Shaping a nanobody against a KOW domain protein

The target is a KOW domain-containing RNA-binding protein from Pumilibacter, or possibly one domain of it. Its site is a patch of strands and loops, with a helix contributing at the edge. Every structure and outcome here is computed, so any claim about binding is a prediction.

Target sequence: MCYNKMYAFEFPGVGQAAQSRMGHDKGRIYLIAAVVGKDFVLLTDGDKRPLAKLKTKRVKHLKPLGESEQAKTAFASGGLTDSAVRKILKEFSGNAKN

Starting nanobody: QVQLQESGGGLVQAGGSLRLSCAASGNLSNVIIMGWYRQAPGKEREFVASIDDDGETYYADSVKGRFTISRDNAKNTVYLQMNSLKPEDTAVYYCAVLILEDVALLKFEMYWGQGTQVTVSS

The predicted pose of the binder on its target:
Amino acid sequence: MCYNKMYAFEFPGVGQAAQSRMGHDKGRIYLIAAVVGKDFVLLTDGDKRPLAKLKTKRVKHLKPLGESEQAKTAFASGGLTDSAVRKILKEFSGNAKN
Amino acid sequence: QVQLQESGGGLVQAGGSLRLSCAASGNLSNVIIMGWYRQAPGKEREFVASIDDDGETYYADSVKGRFTISRDNAKNTVYLQMNSLKPEDTAVYYCAVLILEDVALLKFEMYWGQGTQVTVSS
């Protein structure tokens, strides 16, 4: 049905949440802080991978969890903190089980 | 600023091996990933291999199984072991480092070495 048409967002994008599908960090949830080329993203969880220690991951090894306008705005304006990243990511923990 | 110095290039017969080195110096506090790109005459620069701060490695399909990237964190040096070399591997090989220049603004910069010539003769 046309009313069941999903909003398609372009993955990957800054401010989106994603879950690792592979590697020693499988299952961990991150915000995308940057997109590098066609195949890679830089990730933060505000904890084990704070903003000062971004994790590199291949796009194909990630499950999209959605996006947040709060996260997108925060990355664009600067001044984002690790504690803010952790708070934003709490809203996606239910999506990780899907 | 970051400076990158490649070494180890040269002329080798097909089937042979070379080991490239890239020593990084300067402000290295926020290095995200180090790696190798290559550019053959008349072609665009292409990704070859990279290694992140966790030691996870990534390879272009054309080199997977033949090339191995490794890193010595104490020396801020990355290596590319190139085995089973083919004439199509002939290129200038560039070391590259991605650095987070400003954490608050999430500004990134890619630094490049001068390049080292690898020539594989048939």
């Amino acid at each position: 049905m046309c009313y069941n048409k999903m909003y398609a967002f372009e993955f990957p994008g800054v401010g989106q949440a994603a879950q690792s599908r592979m590697g020693h960090d499988k299952g961990r949830i991150y915000l995308i802080a940057a997109v590098v080329g066609k195949d890679f993203v830089l990730l933060t969880d505000g904890d084990k991978r704070p903003l000062a220690k971004l994790k590199t991951k291949r796009v194909k090894h990630l499950k999209p969890l959605g996006e947040s306008e709060q996260a997108k705005t925060a990355f664009a304006s600067g001044g984002l903190t690790d504690s803010a990243v952790r708070k934003i990511l709490k809203e996606f923990s239910g999506n990780a089980k899907n | 600023q970051v400076q990158l110095q490649e070494s180890g290039g040269g002329l080798v017969q097909a089937g042979g091996s070379l080991r490239l080195s890239c020593a990084a110096s300067g402000n290295l506090s926020n290095v995200i990933i180090m790696g190798w790109y290559r550019q053959a005459p008349g072609k665009e620069r292409e990704f070859v291999a990279s290694i992140d701060d966790d030691g996870e490695t990534y390879y272009a399909d054309s080199v997977k199984g033949r090339f191995t990237i490794s890193r010595d964190n104490a020396k801020n040096t990355v290596y590319l072991q190139m085995n089973s070399l083919k004439p199509e591997d002939t290129a200038v090989y560039y070391c590259a480092v991605l650095i987070l220049e400003d954490v608050a603004l999430l500004k990134f910069e890619m630094y490049w070495g001068q390049g080292t010539q690898v020539t594989v003769s048939s």

Residues are numbered sequentially along each chain, not by an antibody scheme. Each round makes one substitution in the nanobody and is compared with the best design so far.

Problem: What does L98F, in CDR3, do to the starting design?

Solution: It ranks worse. Leucine rests against the target's V36 and L42, but phenylalanine yields no reliable model of the complex. The ring may be too bulky, though there are no contacts to check this against.

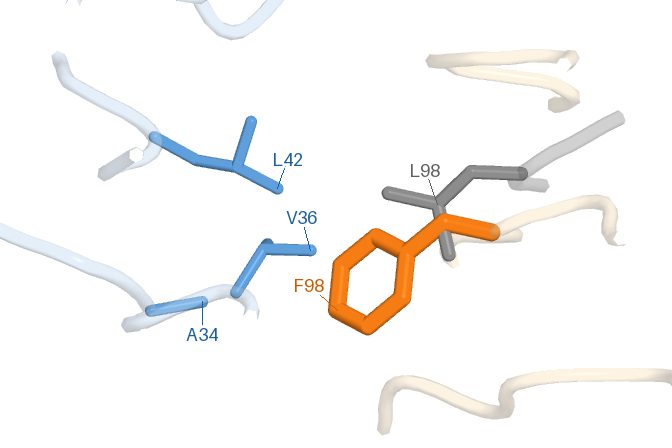
L98F near the target's A34, V36 and L42, with the old side chain gray, the new one orange and target residues blue. Only one of the repeated predictions is pictured each time, with dashes for its possible hydrogen bonds; the text goes by what most predictions agree on, which may be fewer bonds.

Problem: How does L100R, also in CDR3, fare?

Solution: Predicted binding is far stronger, and R100 is carried forward. Leucine only grazes the target's L51, whereas arginine hydrogen-bonds to its backbone, plausibly anchoring the loop. Elsewhere, the binder's D52 settles against the target's T56. The binder's D52 and E56 lose their salt bridges to the target's K55, and E56 leaves the like-charged target residue D25.

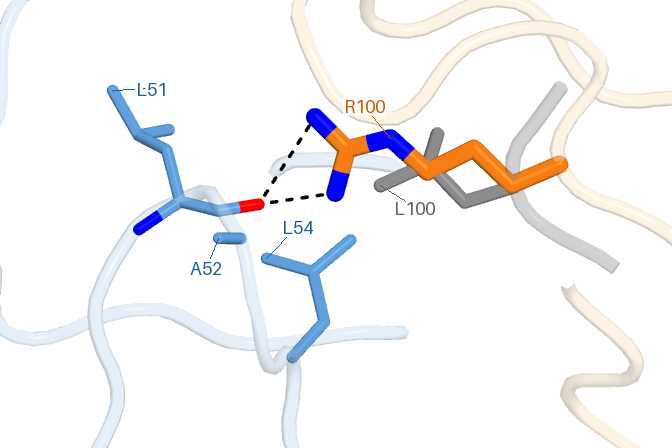
L100R with the target's L51, A52 and L54.

Problem: What comes of I32L in CDR1?

Solution: It scores below the best design so far. Both isomers lie against the target's L42, but the binder's D52 loses contact with the target's T56. A change in branching may shift the neighbouring loop, though the contacts offer little explanation.

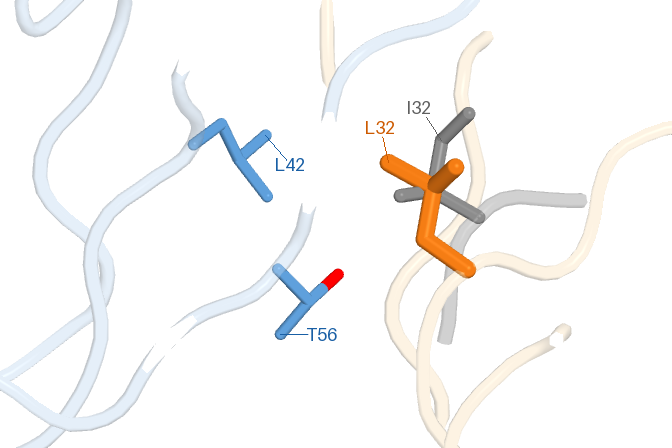
I32L beside the target's L42 and T56.

Problem: And the same exchange one position along, I33L?

Solution: This ranks better and is kept. Isoleucine now only brushes the target's V36 and T56, while leucine packs against the target's F40. Branching farther from the backbone probably lets it reach that hydrophobic ring.

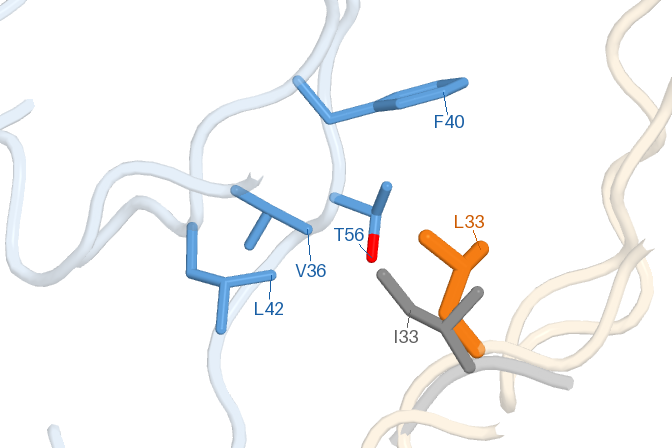
I33L among the target's V36, F40, L42 and T56.

Problem: What is the effect of F108V in CDR3?

Solution: It is predicted to destabilize the complex greatly. Phenylalanine spans the target's A34, L42 and L54, while valine reaches only L42, presumably leaving a hydrophobic patch poorly covered. The binder's D52 and Y58 also stop packing against the target's T56, and salt bridges gained with the target's R49 and K55 do not compensate.

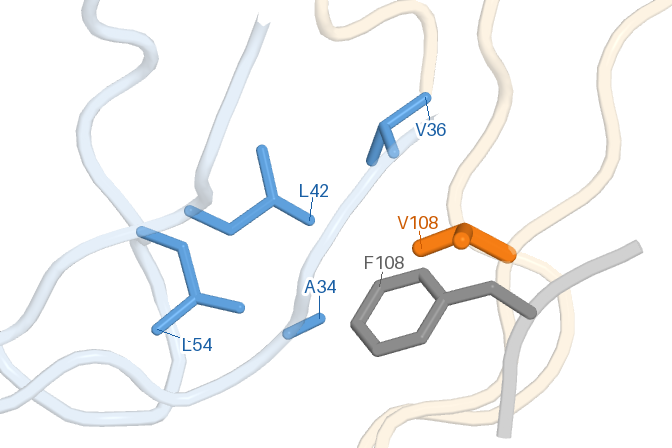
F108V with the target's A34, V36, L42 and L54.

Problem: How does L33F in CDR1 compare?

Solution: Predicted binding is weaker. The ring meets the target's V36 and T56 instead of F40, and the binder's D52 and Y58 lose their packing on T56. The larger side chain seems to crowd its neighbours out.

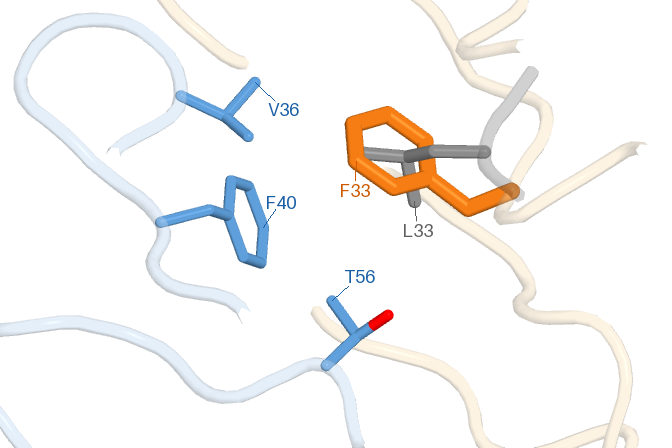
L33F near the target's V36, F40 and T56.

Problem: What happens with L106F in CDR3?

Solution: It ranks about the same, and leucine stays. Both residues touch the target's F75, while phenylalanine trades the target's A33 for L51 and G78. The extra hydrophobic surface brings no apparent benefit.

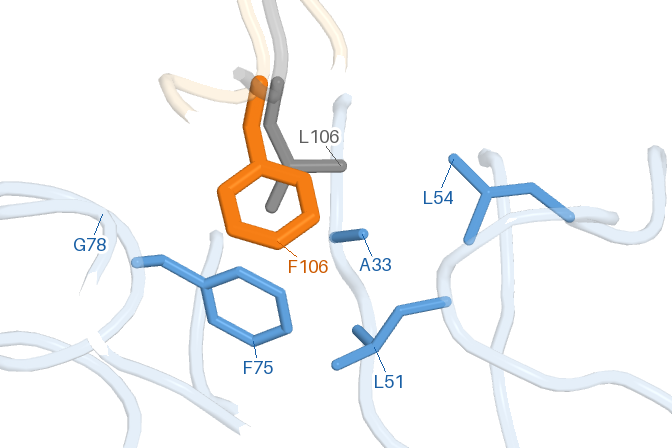
L106F among the target's A33, L51, L54, F75 and G78.

Problem: Where does L98I, in CDR3, leave the design?

Solution: It scores far below the best design so far. Isoleucine keeps leucine's contact with the target's V36, yet the binder's D52 and Y58 lose their packing on the target's T56, and the binder's Y59 loses a backbone hydrogen bond to the target's R58. Salt bridges to the target's R49 and K55 appear. Together with L98F, this suggests that leucine's particular shape helps seat the nanobody.

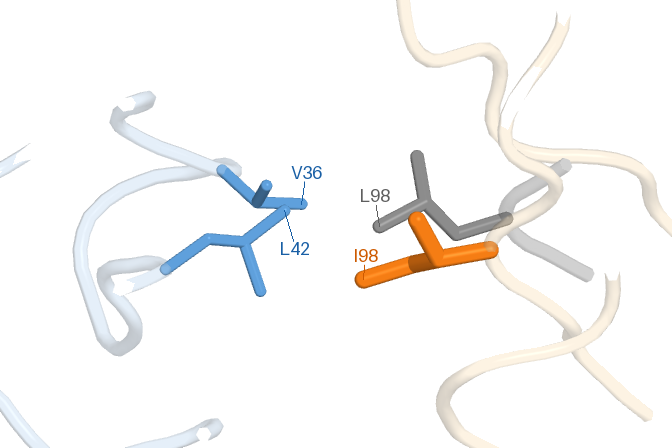
L98I beside the target's V36 and L42.

Problem: What does Y59D do in CDR2?

Solution: Predicted binding is essentially unchanged, and tyrosine remains. The hydrogen bond to the target's R58 survives. It comes from the binder's main chain, which probably explains why such a different side chain is tolerated.

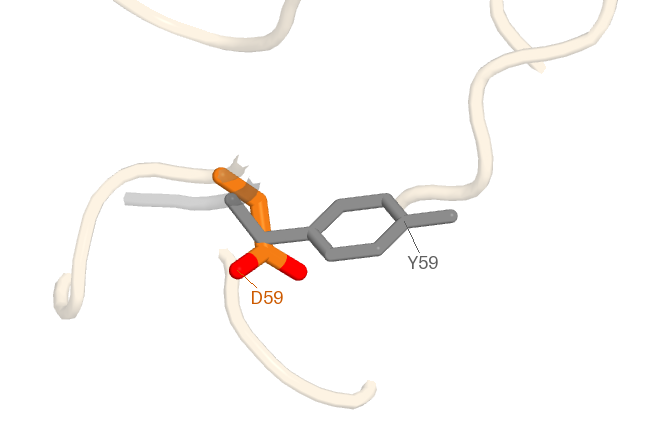
Y59D, with no target residue close enough to be drawn.

Problem: What follows from R100L, which restores the original CDR3 residue?

Solution: The design ranks far worse. The hydrogen bond to the backbone of the target's L51 disappears, and leucine makes only glancing contact with L51 and A52. Salt bridges to the target's R49 and K55 return, while the binder's D52 and Y58 stop packing on the target's T56. Arginine's advantage therefore holds with L33 in the binder too.

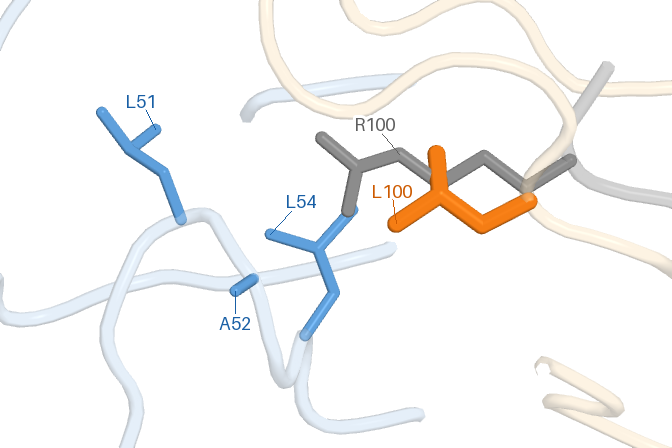
R100L with the target's L51, A52 and L54.

Problem: How does L106N in CDR3 turn out?

Solution: It scores level with the best design so far and is not adopted. Asparagine still touches the target's F75, and replaces packing on the target's A33 with a hydrogen bond to its backbone. The position appears to accept polar and nonpolar residues alike.

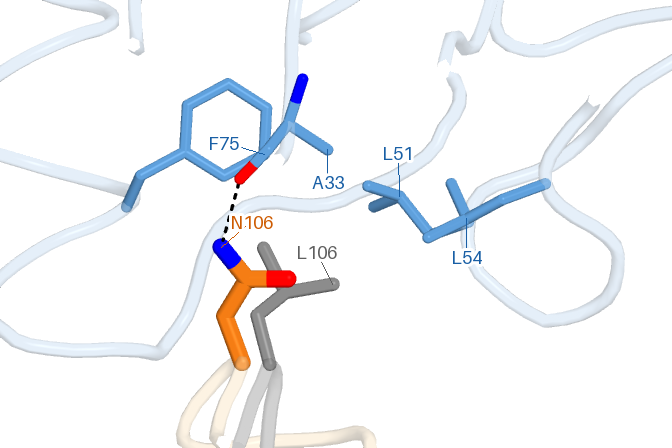
L106N near the target's A33, L51, L54 and F75.

Problem: What is the result of Y58I in CDR2?

Solution: Predicted binding is much weaker. Isoleucine still meets the target's F40, T56 and R58, but has no hydroxyl, and tyrosine's hydrogen bond to the T56 backbone is gone. The binder's I32, D52 and Y59 lose contacts too. Tyrosine probably fixes the alignment by combining a broad ring with a directional bond.

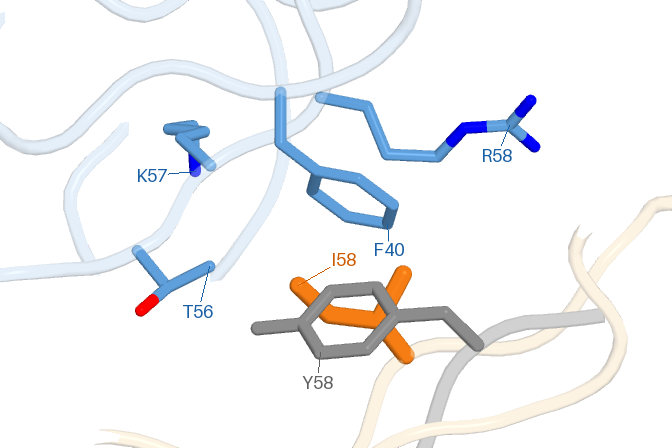
Y58I with the target's F40, T56, K57 and R58.

Problem: What about R100K in CDR3?

Solution: It ranks far worse. Arginine hydrogen-bonds to the backbone of the target's L51, whereas lysine gives no dependable binding geometry. Positive charge alone seems insufficient, and arginine's reach and flat, donor-rich guanidinium group may be what matter.

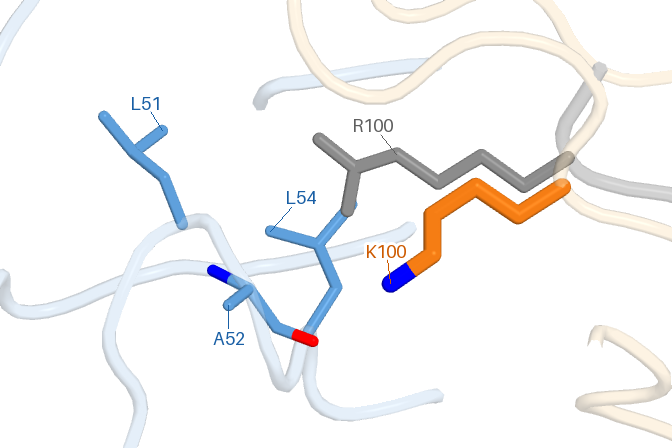
R100K beside the target's L51, A52 and L54.

Problem: How does the design respond to Y59M in CDR2?

Solution: Its ranking hardly moves, so tyrosine is retained. Methionine, like aspartate, preserves the main-chain hydrogen bond to the target's R58, again suggesting that this side chain contributes little.

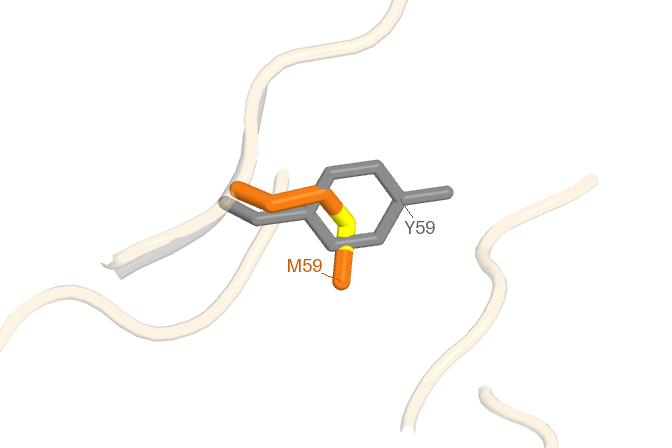
Y59M, which has no target residue near enough to show.

Problem: What does L33H bring to CDR1?

Solution: It is predicted to destabilize the complex severely. Histidine touches the target's F40 as leucine does, but the binder's D52 and Y58 again lose their packing on the target's T56. A rigid ring seems to fit poorly, as with phenylalanine, and histidine's polarity may add a cost beside hydrophobic F40.

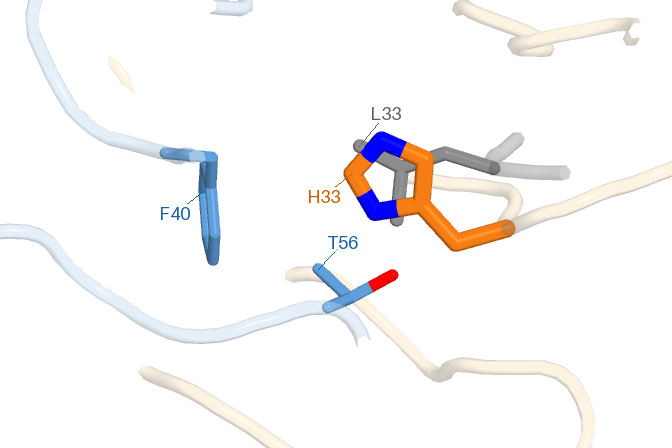
L33H near the target's F40 and T56.

Problem: How does F108T in CDR3 perform?

Solution: It scores far below the best design so far. Threonine scarcely reaches the target's L42 and misses A34 and L54, all of which phenylalanine covers. The binder's D52 and Y58 lose their packing on the target's T56 as well. Since nonpolar valine also fares badly, lost bulk is the likely common cause.

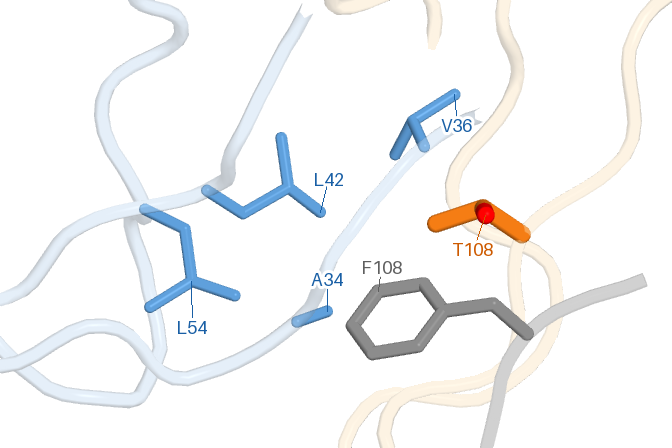
F108T with the target's A34, V36, L42 and L54.

Problem: What changes with M110R in CDR3?

Solution: Predicted binding is stronger, and R110 is carried forward. Methionine only skims the target's V36, and arginine does little more at V36 and G37, so direct contacts do not explain the gain. Elsewhere, the binder's F47 gains packing on the target's R58 and the binder's S50 on the target's F40, while the binder's L106 leaves the target's A33. The benefit may come from a small shift in seating.

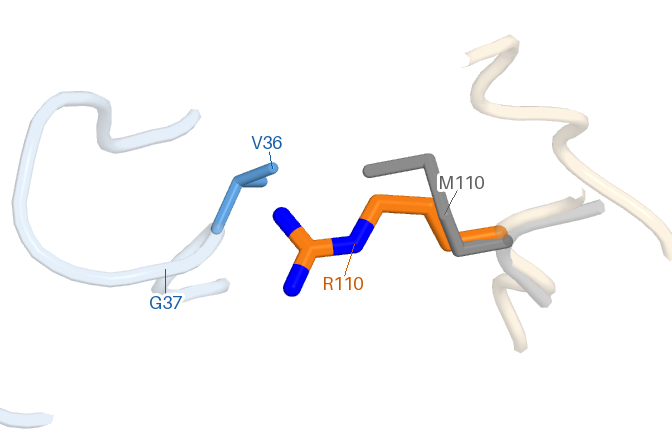
M110R beside the target's V36 and G37.

Problem: What is the outcome of D52W in CDR2?

Solution: It ranks far worse. Aspartate sits against the target's T56, and with tryptophan the complex cannot be modelled with confidence. The large ring may not fit, although the loss of charge could also matter.

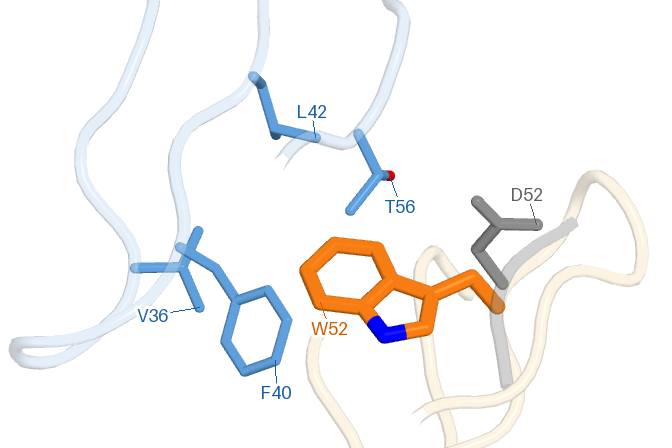
D52W among the target's V36, F40, L42 and T56.

The best design overall is I33L/L100R/M110R, which ranks far better than the start and has a confidently predicted interface.

Final nanobody: QVQLQESGGGLVQAGGSLRLSCAASGNLSNVILMGWYRQAPGKEREFVASIDDDGETYYADSVKGRFTISRDNAKNTVYLQMNSLKPEDTAVYYCAVLIREDVALLKFERYWGQGTQVTVSS

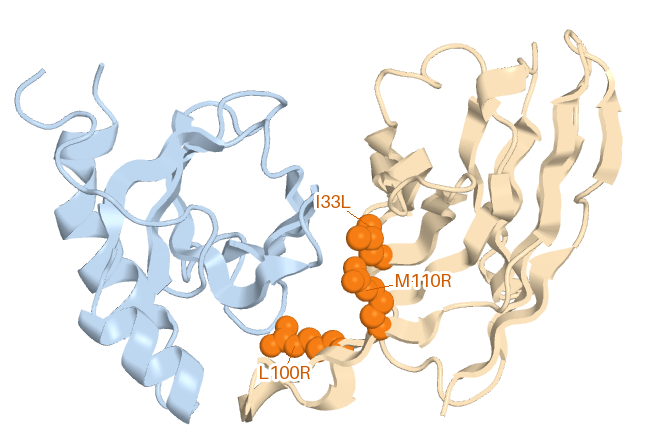
The final complex, with the target pale blue, the binder pale orange and the side chains that differ from the start as orange spheres.

The predictions favor a binder that covers this target's hydrophobic strand residues with well-fitted side chains. In the binder, that means a large ring at F108 over the target's A34, L42 and L54, leucine at 98 against V36, leucine at 33 against F40, and isoleucine at 32 against L42. They also favor hydrogen bonds to the target's backbone, from arginine at 100 to L51 and from tyrosine at 58 to T56. Arginine is preferred to methionine at binder position 110 for less clear reasons, while positions 59 and 106 tolerate the varied side chains tried.

The predictions disfavor rings at binder positions 33 and 98, tryptophan at 52, small residues at 108, lysine or leucine at 100, and isoleucine at 58. Even swapping leucine and isoleucine matters at 32, 33 and 98. Extra salt bridges to the target's K55 are a poor guide, since they repeatedly accompany lower-ranking designs, while packing of the binder's D52 and Y58 against the target's T56 tends to mark the favored ones.